Designing a minibinder for a Pseudomonas DUF4303 protein

The target was a DUF4303 domain-containing protein from Pseudomonas entomophila.

Target sequence: MHTEKLTMDWAGLKEHIADAVIQSLPELLAAHPGENVYAIALYTDSSAMTVALAANSWEALEIKLRAEDELDRQDLEAAYTWATSEWVYEGWGGQHFEPVCERLRESEARSDFDTFKQTVISCMVEALECVSRKGVFESICHVRPILFVSMTDDNAAEGIENSSARMLNSNEVLHKFLARYQV

Starting binder sequence: DPRRRIVRVPRRLARRSGSTDAAAQARSLARLLRHPGGSFQMSYAAREEIERDLEEGLADPDAEEVEIDVSDFSDAEREALERRVAQLAR

Co-folded model of the target and the binder:
């Protein structure tokens, strides 16, 4: 009784997230041909109610930075480059992720919330690993983007971003990412 | 109203942009406030509220402070905004 009715199908959730990434990313590149995506992330909120995709391109970043005056640009450059909430393609492909979000909101596994949230974060990382092992990022991006998992409205976000990035990226790319907020 | 939660922002912070246009000042300050440092990120709803409240507050040229309604922010968001305002005010 308890195992079947109280456990979420976490393997199925991970696969659903991975499928949503695979459906969403080609649509992004088809809608924005010629842009060079440098970062892709999955993110949730502090209550683990959502899973969403964000991406950014060097071209979108440059446009956003050029719109700032010189003094503000210096203060905002790291956030515009690396914060999913500032990326032009924040929440891309939301229709593909909505069934995942519905399962999260309705899950009885939320009753042990700390475990639930940690497992959701793990599923997001594993989904990106799965997509990466399939060669998807190399097949549709000219240069492999940096991959990570993030959160909004949560002080743990930087730790999660750093730990996920260590799992998903080569050492060359990783070094630059880990230094992103050093003054 | 005891349920209303407010963060107060000194008007002088809006002058960092160099613009005398209140709407431009509001947009510029909103961009700075929503980034409290490190990787912390405001939710979409919180970002919208910050910008809306700054636009409304700065439209009054006599106001010395602008009030941001943080009633619907998470605790982490309220704390991050307060910290950011204090940082910018130094």
């Amino acid at each position: 009784m308890h195992t079947e009715k109280l456990t979420m199908d976490w393997a199925g959730l991970k696969e659903h997230i991975a499928d949503a990434v695979i459906q969403s990313l080609p649509e992004l590149l088809a809608a924005h041909p010629g842009e060079n995506v440098y970062a892709i992330a999955l993110y949730t909120d502090s209550s683990a109610m959502t899973v969403a995709l964000a991406a950014n391109s060097w071209e979108a970043l440059e446009i956003k930075l050029r719109a700032e005056d010189e003094l503000d640009r210096q203060d905002l450059e790291a956030a515009y480059t690396w914060a999913t909430s500032e990326w032009v393609y924040e929440g891309w492909g939301g229709q593909h992720f909505e069934p995942v979000c519905e399962r999260l909101r309705e899950s009885e596994a939320r009753s042990d919330f700390d475990t639930f949230k940690q497992t959701v974060i793990s599923c997001m990382v594993e989904a990106l690993e799965c997509v990466s092992r399939k060669g998807v990022f190399e097949s549709i991006c000219h240069v492999r983007p940096i991959l990570f998992v993030s959160m909004t409205d949560d002080n743990a976000a930087e730790g999660i971003e750093n730990s996920s990035a260590r799992m998903l990226n080569s050492n060359e790319v990783l070094h630059k990412f880990l230094a992103r907020y050093q003054v | 109203d005891p349920r209303r939660r407010i963060v107060r922002v000194p008007r002088r912070l809006a002058r960092r942009s160099g613009s005398t246009d209140a709407a431009a000042q509001a947009r510029s300050l909103a961009r700075l406030l929503r980034h409290p440092g490190g990787s912390f990120q405001m939710s979409y709803a919180a970002r919208e509220e910050i910008e809306r409240d700054l636009e409304e507050g700065l439209a009054d040229p006599d106001a010395e402070e602008v009030e941001i309604d943080v009633s619907d922010f998470s605790d982490a968001e309220r704390e991050a905004l307060e910290r950011r305002v204090a940082q910018l005010a130094r």

All structures and binding effects described here were computed rather than measured.

Step 1 made two mutations in the binder, Arg34→Tyr and Arg83→Gln. Arg34, on helix 2, formed a salt bridge with the target's Glu86 while sitting near its like-charged Lys64; Arg83, on helix 4, had no consistent contact. Predicted binding was far weaker, and the starting design remained the parent, the best design so far. The variant could not be placed reliably on the target. Losing the salt bridge was the likelier cause, though the two mutations were not separated.

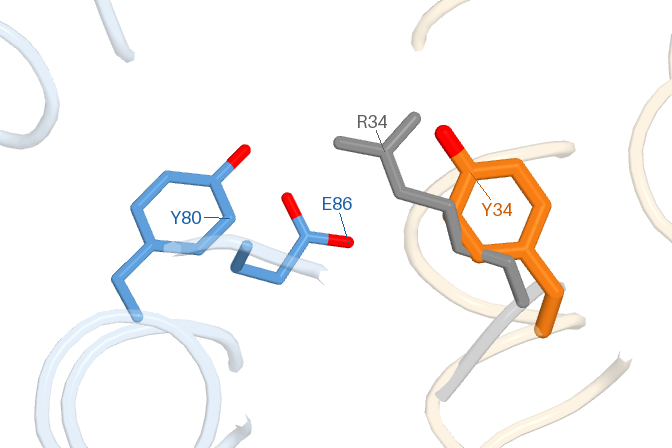
Arg34→Tyr near target Tyr80 and Glu86, with the old side chain in gray, the new one in orange and target residues in blue. Throughout, dashed lines are the polar contacts of just the one model drawn; the text goes by what most predictions agree on, which may be fewer bonds.

Step 2, Arg31→Ala, replaced a helix 2 residue that lay against the target's Glu68 and formed a salt bridge with it. The predicted effect was large and positive, making this the new parent. Ala31 nestled against target Leu76 and Tyr80. Elsewhere, binder Ser28 switched its hydrogen bond from target Asp72 to Glu68, while binder Leu32 and Ser39 gained contacts with target Asp75 and Arg180, respectively. A methyl group probably suited this hydrophobic patch better than a long, charged side chain.

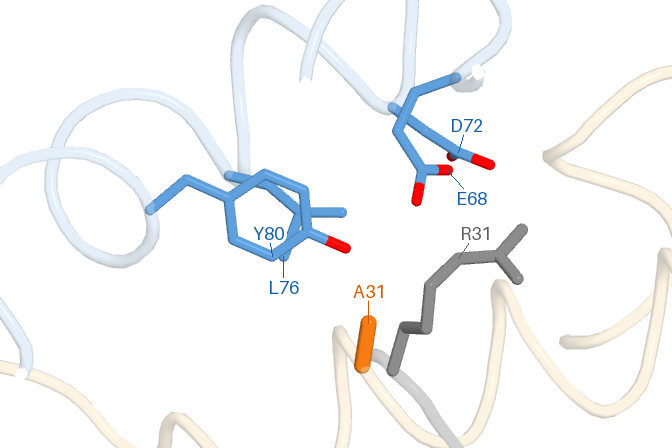
Arg31→Ala with target Glu68, Asp72, Leu76 and Tyr80.

In step 3, Ser39→Val changed a loop residue that touched target Ala157 and Glu158, hydrogen-bonded to Glu158 through its backbone, and also bonded to Glu161 and Arg180. Predicted binding was much weaker, so the mutation was dropped. Valine rested on target Glu158 and Tyr181 without any of those hydrogen bonds, suggesting that nonpolar contact could not replace a small hydroxyl among these charged groups.

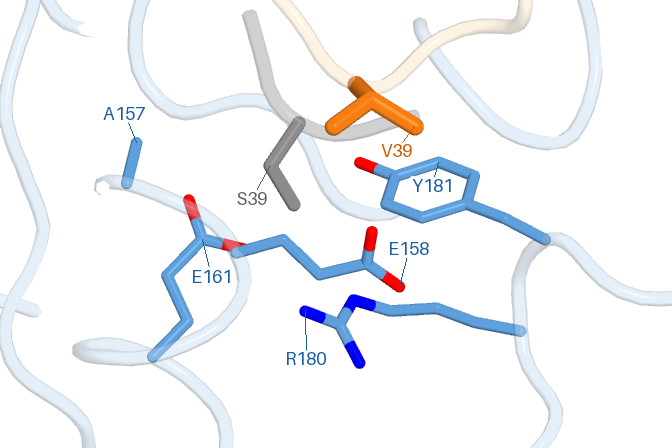
Ser39→Val with target Ala157, Glu158, Glu161, Arg180 and Tyr181.

Step 4 tried Arg16→Gln on helix 1, where the arginine formed a salt bridge with target Asp75. The parent stayed, as the predicted effect was strongly negative. No dependable binding arrangement emerged. Glutamine can hydrogen-bond, but it is shorter and uncharged, and presumably offered less to this acidic stretch of the target.

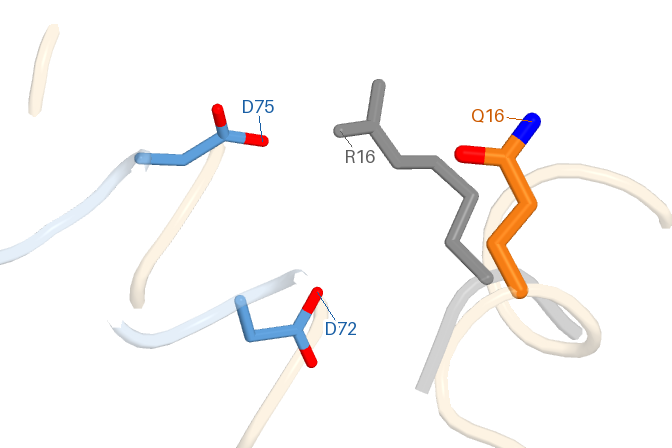
Arg16→Gln beside target Asp72 and Asp75.

Step 5 was Arg34→Thr alone, at the binder residue paired with target Glu86. Predicted binding came out far weaker, and arginine was retained. The variant's position on the target was uncertain. This single mutation showed that position 34 mattered in its own right, probably because the salt bridge outweighed any repulsion from target Lys64. Threonine's modest tendency to form helices may also have contributed.

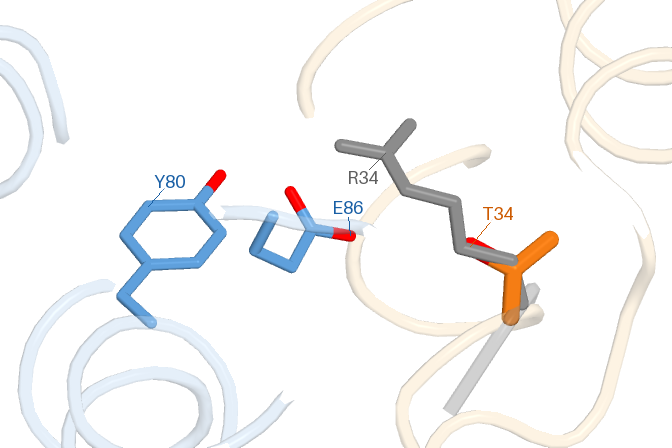
Arg34→Thr near target Tyr80 and Glu86.

Step 6 introduced Ala31→Asp where the binder met target Leu76 and Tyr80. The mutation had a large negative predicted effect and was discarded. There was no trustworthy complex to inspect, but a carboxylate is costly to bury against hydrophobic side chains, and the target's nearby Glu68 may have repelled it.

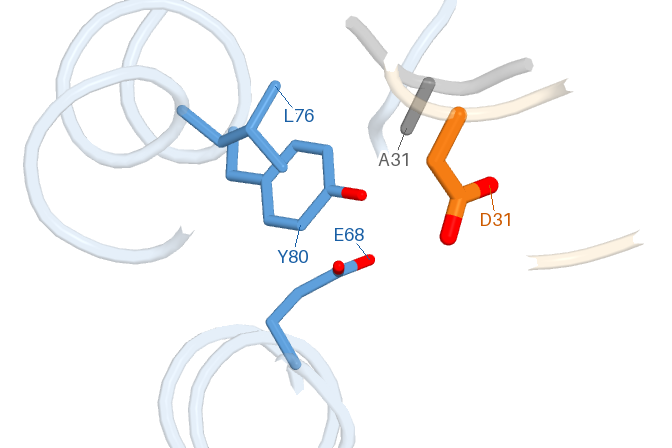
Ala31→Asp with target Glu68, Leu76 and Tyr80.

Step 7, Ala24→Ser, altered a helix 2 residue with no lasting target contact. Predicted binding was essentially unchanged, and the parent was kept. Serine found no partner on the target either. The hydrogen bond from binder Ser28 to target Glu68 disappeared, which suggested that it contributed little.

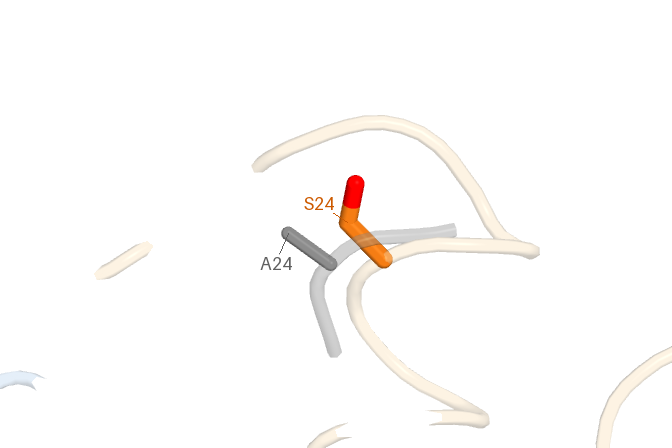
Ala24→Ser, with no target residue close enough to draw.

In step 8, Phe40→Ala replaced a loop residue that lay across target Asp153, Asp154 and Asn155. The predicted effect was sharply negative, so phenylalanine stayed. The alanine variant had no well-defined place on the target. Even a polar loop offers backbone and side-chain carbons to pack against, and a methyl group probably covered too little of that surface.

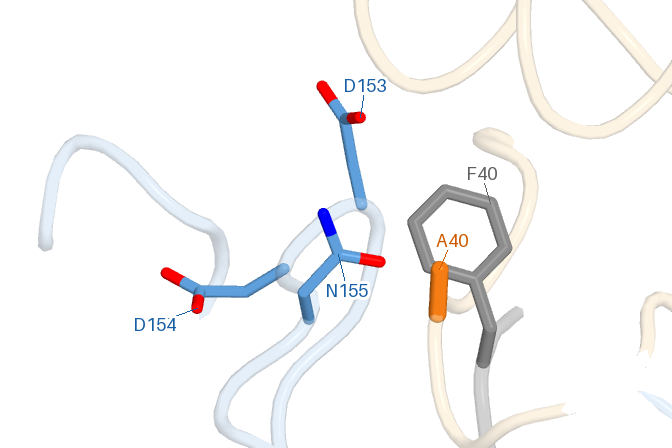
Phe40→Ala with target Asp153, Asp154 and Asn155.

Step 9 tried Phe40→Met against the same target loop. Predicted binding was far weaker than the parent's, and this mutation too was set aside. Methionine touched target Asp153 and Asp154 but missed Asn155. Binder Ser39 lost its contacts with target Ala157 and Arg180, and binder Ser74 lost a hydrogen bond to target Asp153. Together with the alanine result, this suggested that the flat, rigid ring mattered beyond simple hydrophobicity, perhaps by helping to position its neighbors.

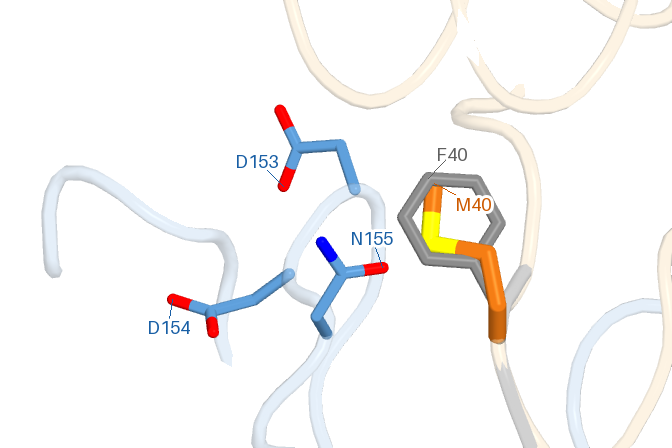
Phe40→Met with target Asp153, Asp154 and Asn155.

Step 10 combined Arg34→Gln, at the salt bridge to target Glu86, with Gln41→Ile. The binder's loop residue Gln41 packed against target Ala83 and Ser85. It hydrogen-bonded to the side chains of target Thr84, Ser85 and Ser150 and the backbones of Thr84, Ser85 and Met151, while its own backbone paired with that of Asp153. The predicted effect was strongly negative, and neither mutation was kept. The complex could not be modelled with confidence. Isoleucine's side chain cannot form hydrogen bonds, but replacing Arg34 had already been costly alone, so the blame could not be divided.

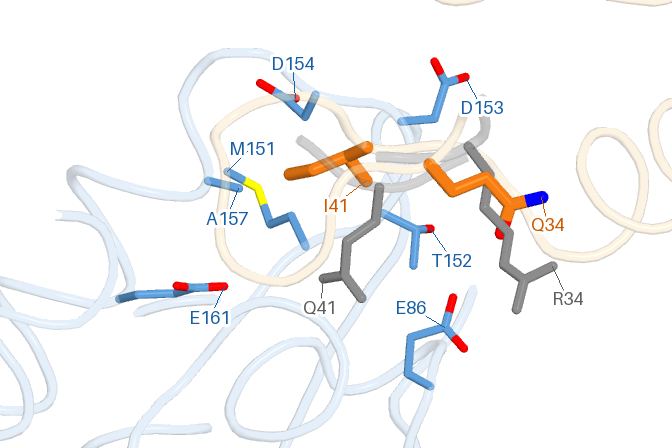
Gln41→Ile and Arg34→Gln with target residues including Glu86, Met151, Thr152 and Asp153.

Step 11, Ala31→Val, returned to the contact with target Leu76 and Tyr80. Predicted binding was weaker, leaving the parent in place. Valine touched both residues, and binder Arg16 gained a salt bridge to target Asp72. However, binder Ser28, Leu32 and Gln41 lost contacts with target Glu68, Asp75 and Met151, respectively. The branched side chain probably nudged the helix out of its best fit.

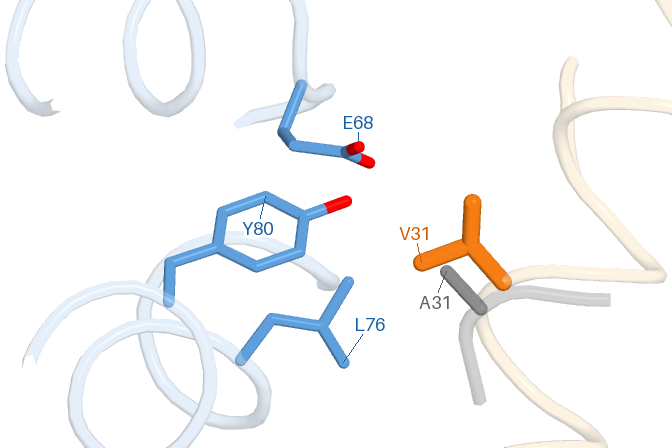
Ala31→Val with target Glu68, Leu76 and Tyr80.

Step 12 made Gly18→Arg in a binder loop, where glycine only grazed target Asp69. Predicted binding was stronger, and the variant became the parent. Arg18 leaned against Asp69 and formed a backbone hydrogen bond with it, while binder Arg16 added a salt bridge to target Asp72. The closer contact and extra positive charge near an acidic surface may both have helped, although Arg18 formed no salt bridge itself.

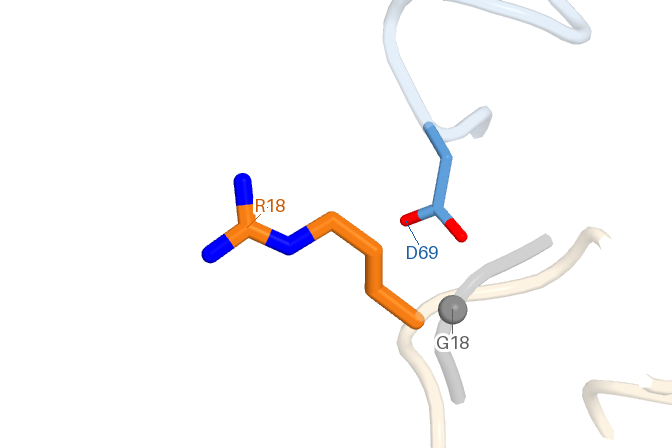
Gly18→Arg beside target Asp69.

In step 13, Arg16→Asn replaced the residue that now bridged target Asp72 and Asp75. The predicted effect was negative, and Arg16 was retained. Asparagine merely brushed target Asp69, while binder Arg15 took over the salt bridge to Asp72. As with glutamine, losing charge and reach was the likely problem. The neighboring arginine may have cushioned the loss here, though the two substitutions were made in different parents.

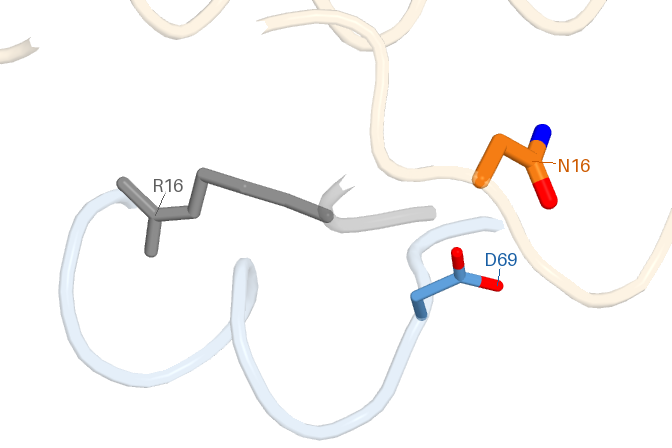
Arg16→Asn near target Asp69.

Step 14 paired two loop mutations, Ser17→Phe and Ser39→Leu. Ser17 hydrogen-bonded to target Asp69, while Ser39 lay against target Ala157 and Glu158 and bonded to Glu158 and Glu161. Predicted binding was much weaker, and both were dropped. No convincing docked structure emerged. Each mutation swapped a small hydrogen-bonding group for hydrophobic bulk beside acidic residues. The earlier valine result made position 39 a suspect, but neither change was isolated.

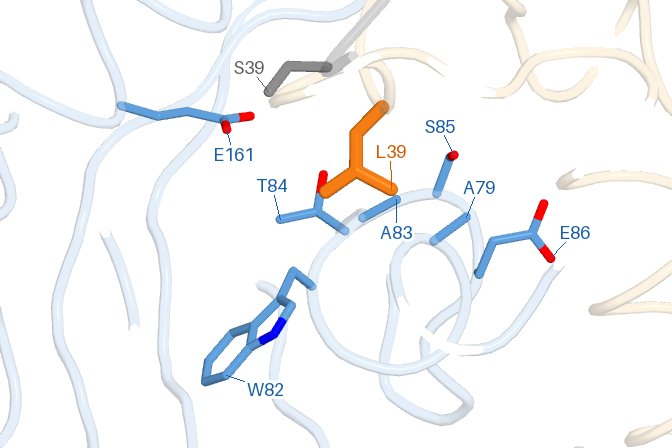
Ser39→Leu with target residues including Trp82, Ala83, Thr84, Ser85 and Glu161.

Step 15 combined His35→Asn with Glu49→Gln. His35, in a binder loop, touched target Ala79 and Glu86 and hydrogen-bonded to the latter; Glu49, on helix 3, made no regular contact. The predicted effect was positive, and both were carried forward. Asn35 preserved the histidine's contacts and added target Leu76, while Gln49 stayed out of the interface. Binder Arg84 replaced Arg16 as the salt-bridge partner of target Asp75. Meanwhile, binder Ala31 lost touch with target Tyr80, and binder Ser39 lost its backbone bond to target Glu158. The smaller asparagine may have fitted better, or removing a negative charge may have suited the acidic target; neither mutation could be credited alone.

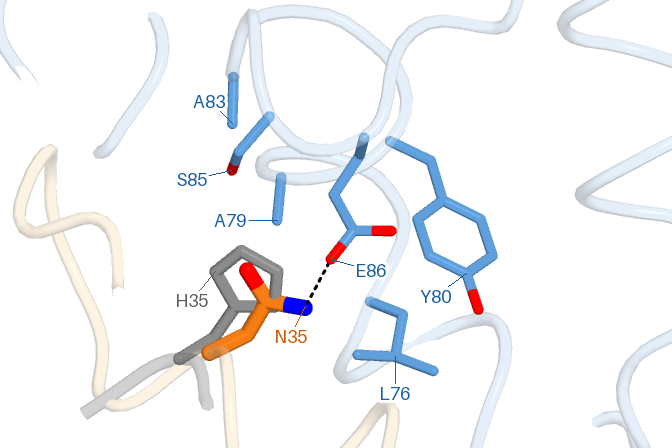
His35→Asn with target residues including Leu76, Ala79, Tyr80 and Glu86.

The best design overall carried Gly18→Arg, Arg31→Ala, His35→Asn and Glu49→Gln. Its predicted binding was far stronger than the starting design's, and its interface was modelled with confidence.

Final binder sequence: DPRRRIVRVPRRLARRSRSTDAAAQARSLAALLRNPGGSFQMSYAAREQIERDLEEGLADPDAEEVEIDVSDFSDAEREALERRVAQLAR

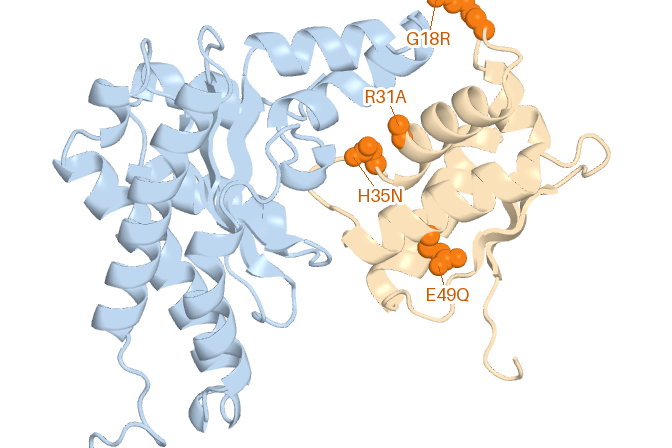
The whole final complex, with the target in pale blue, the binder in pale orange and side chains that differ from the start as orange spheres.

Against this target, the predictions favored arginines facing acidic residues: binder position 16 near target Asp72 and Asp75, position 18 against Asp69, and position 34 paired with Glu86. Binder position 31 was the exception. There, beside target Leu76, a small alanine was preferred to arginine, aspartate or even valine. Asparagine at binder position 35 was favored together with glutamine at 49.

In the binder loop spanning positions 39 to 41, the predictions favored a small, hydrogen-bonding serine followed by an aromatic phenylalanine. Gln41 looked worth keeping for its hydrogen-bond network, although it was never changed alone. The binder changes they argued against were removing the positive charge at 16 or 34, adding bulk or charge at 31, making 39 hydrophobic, and giving up the ring at 40.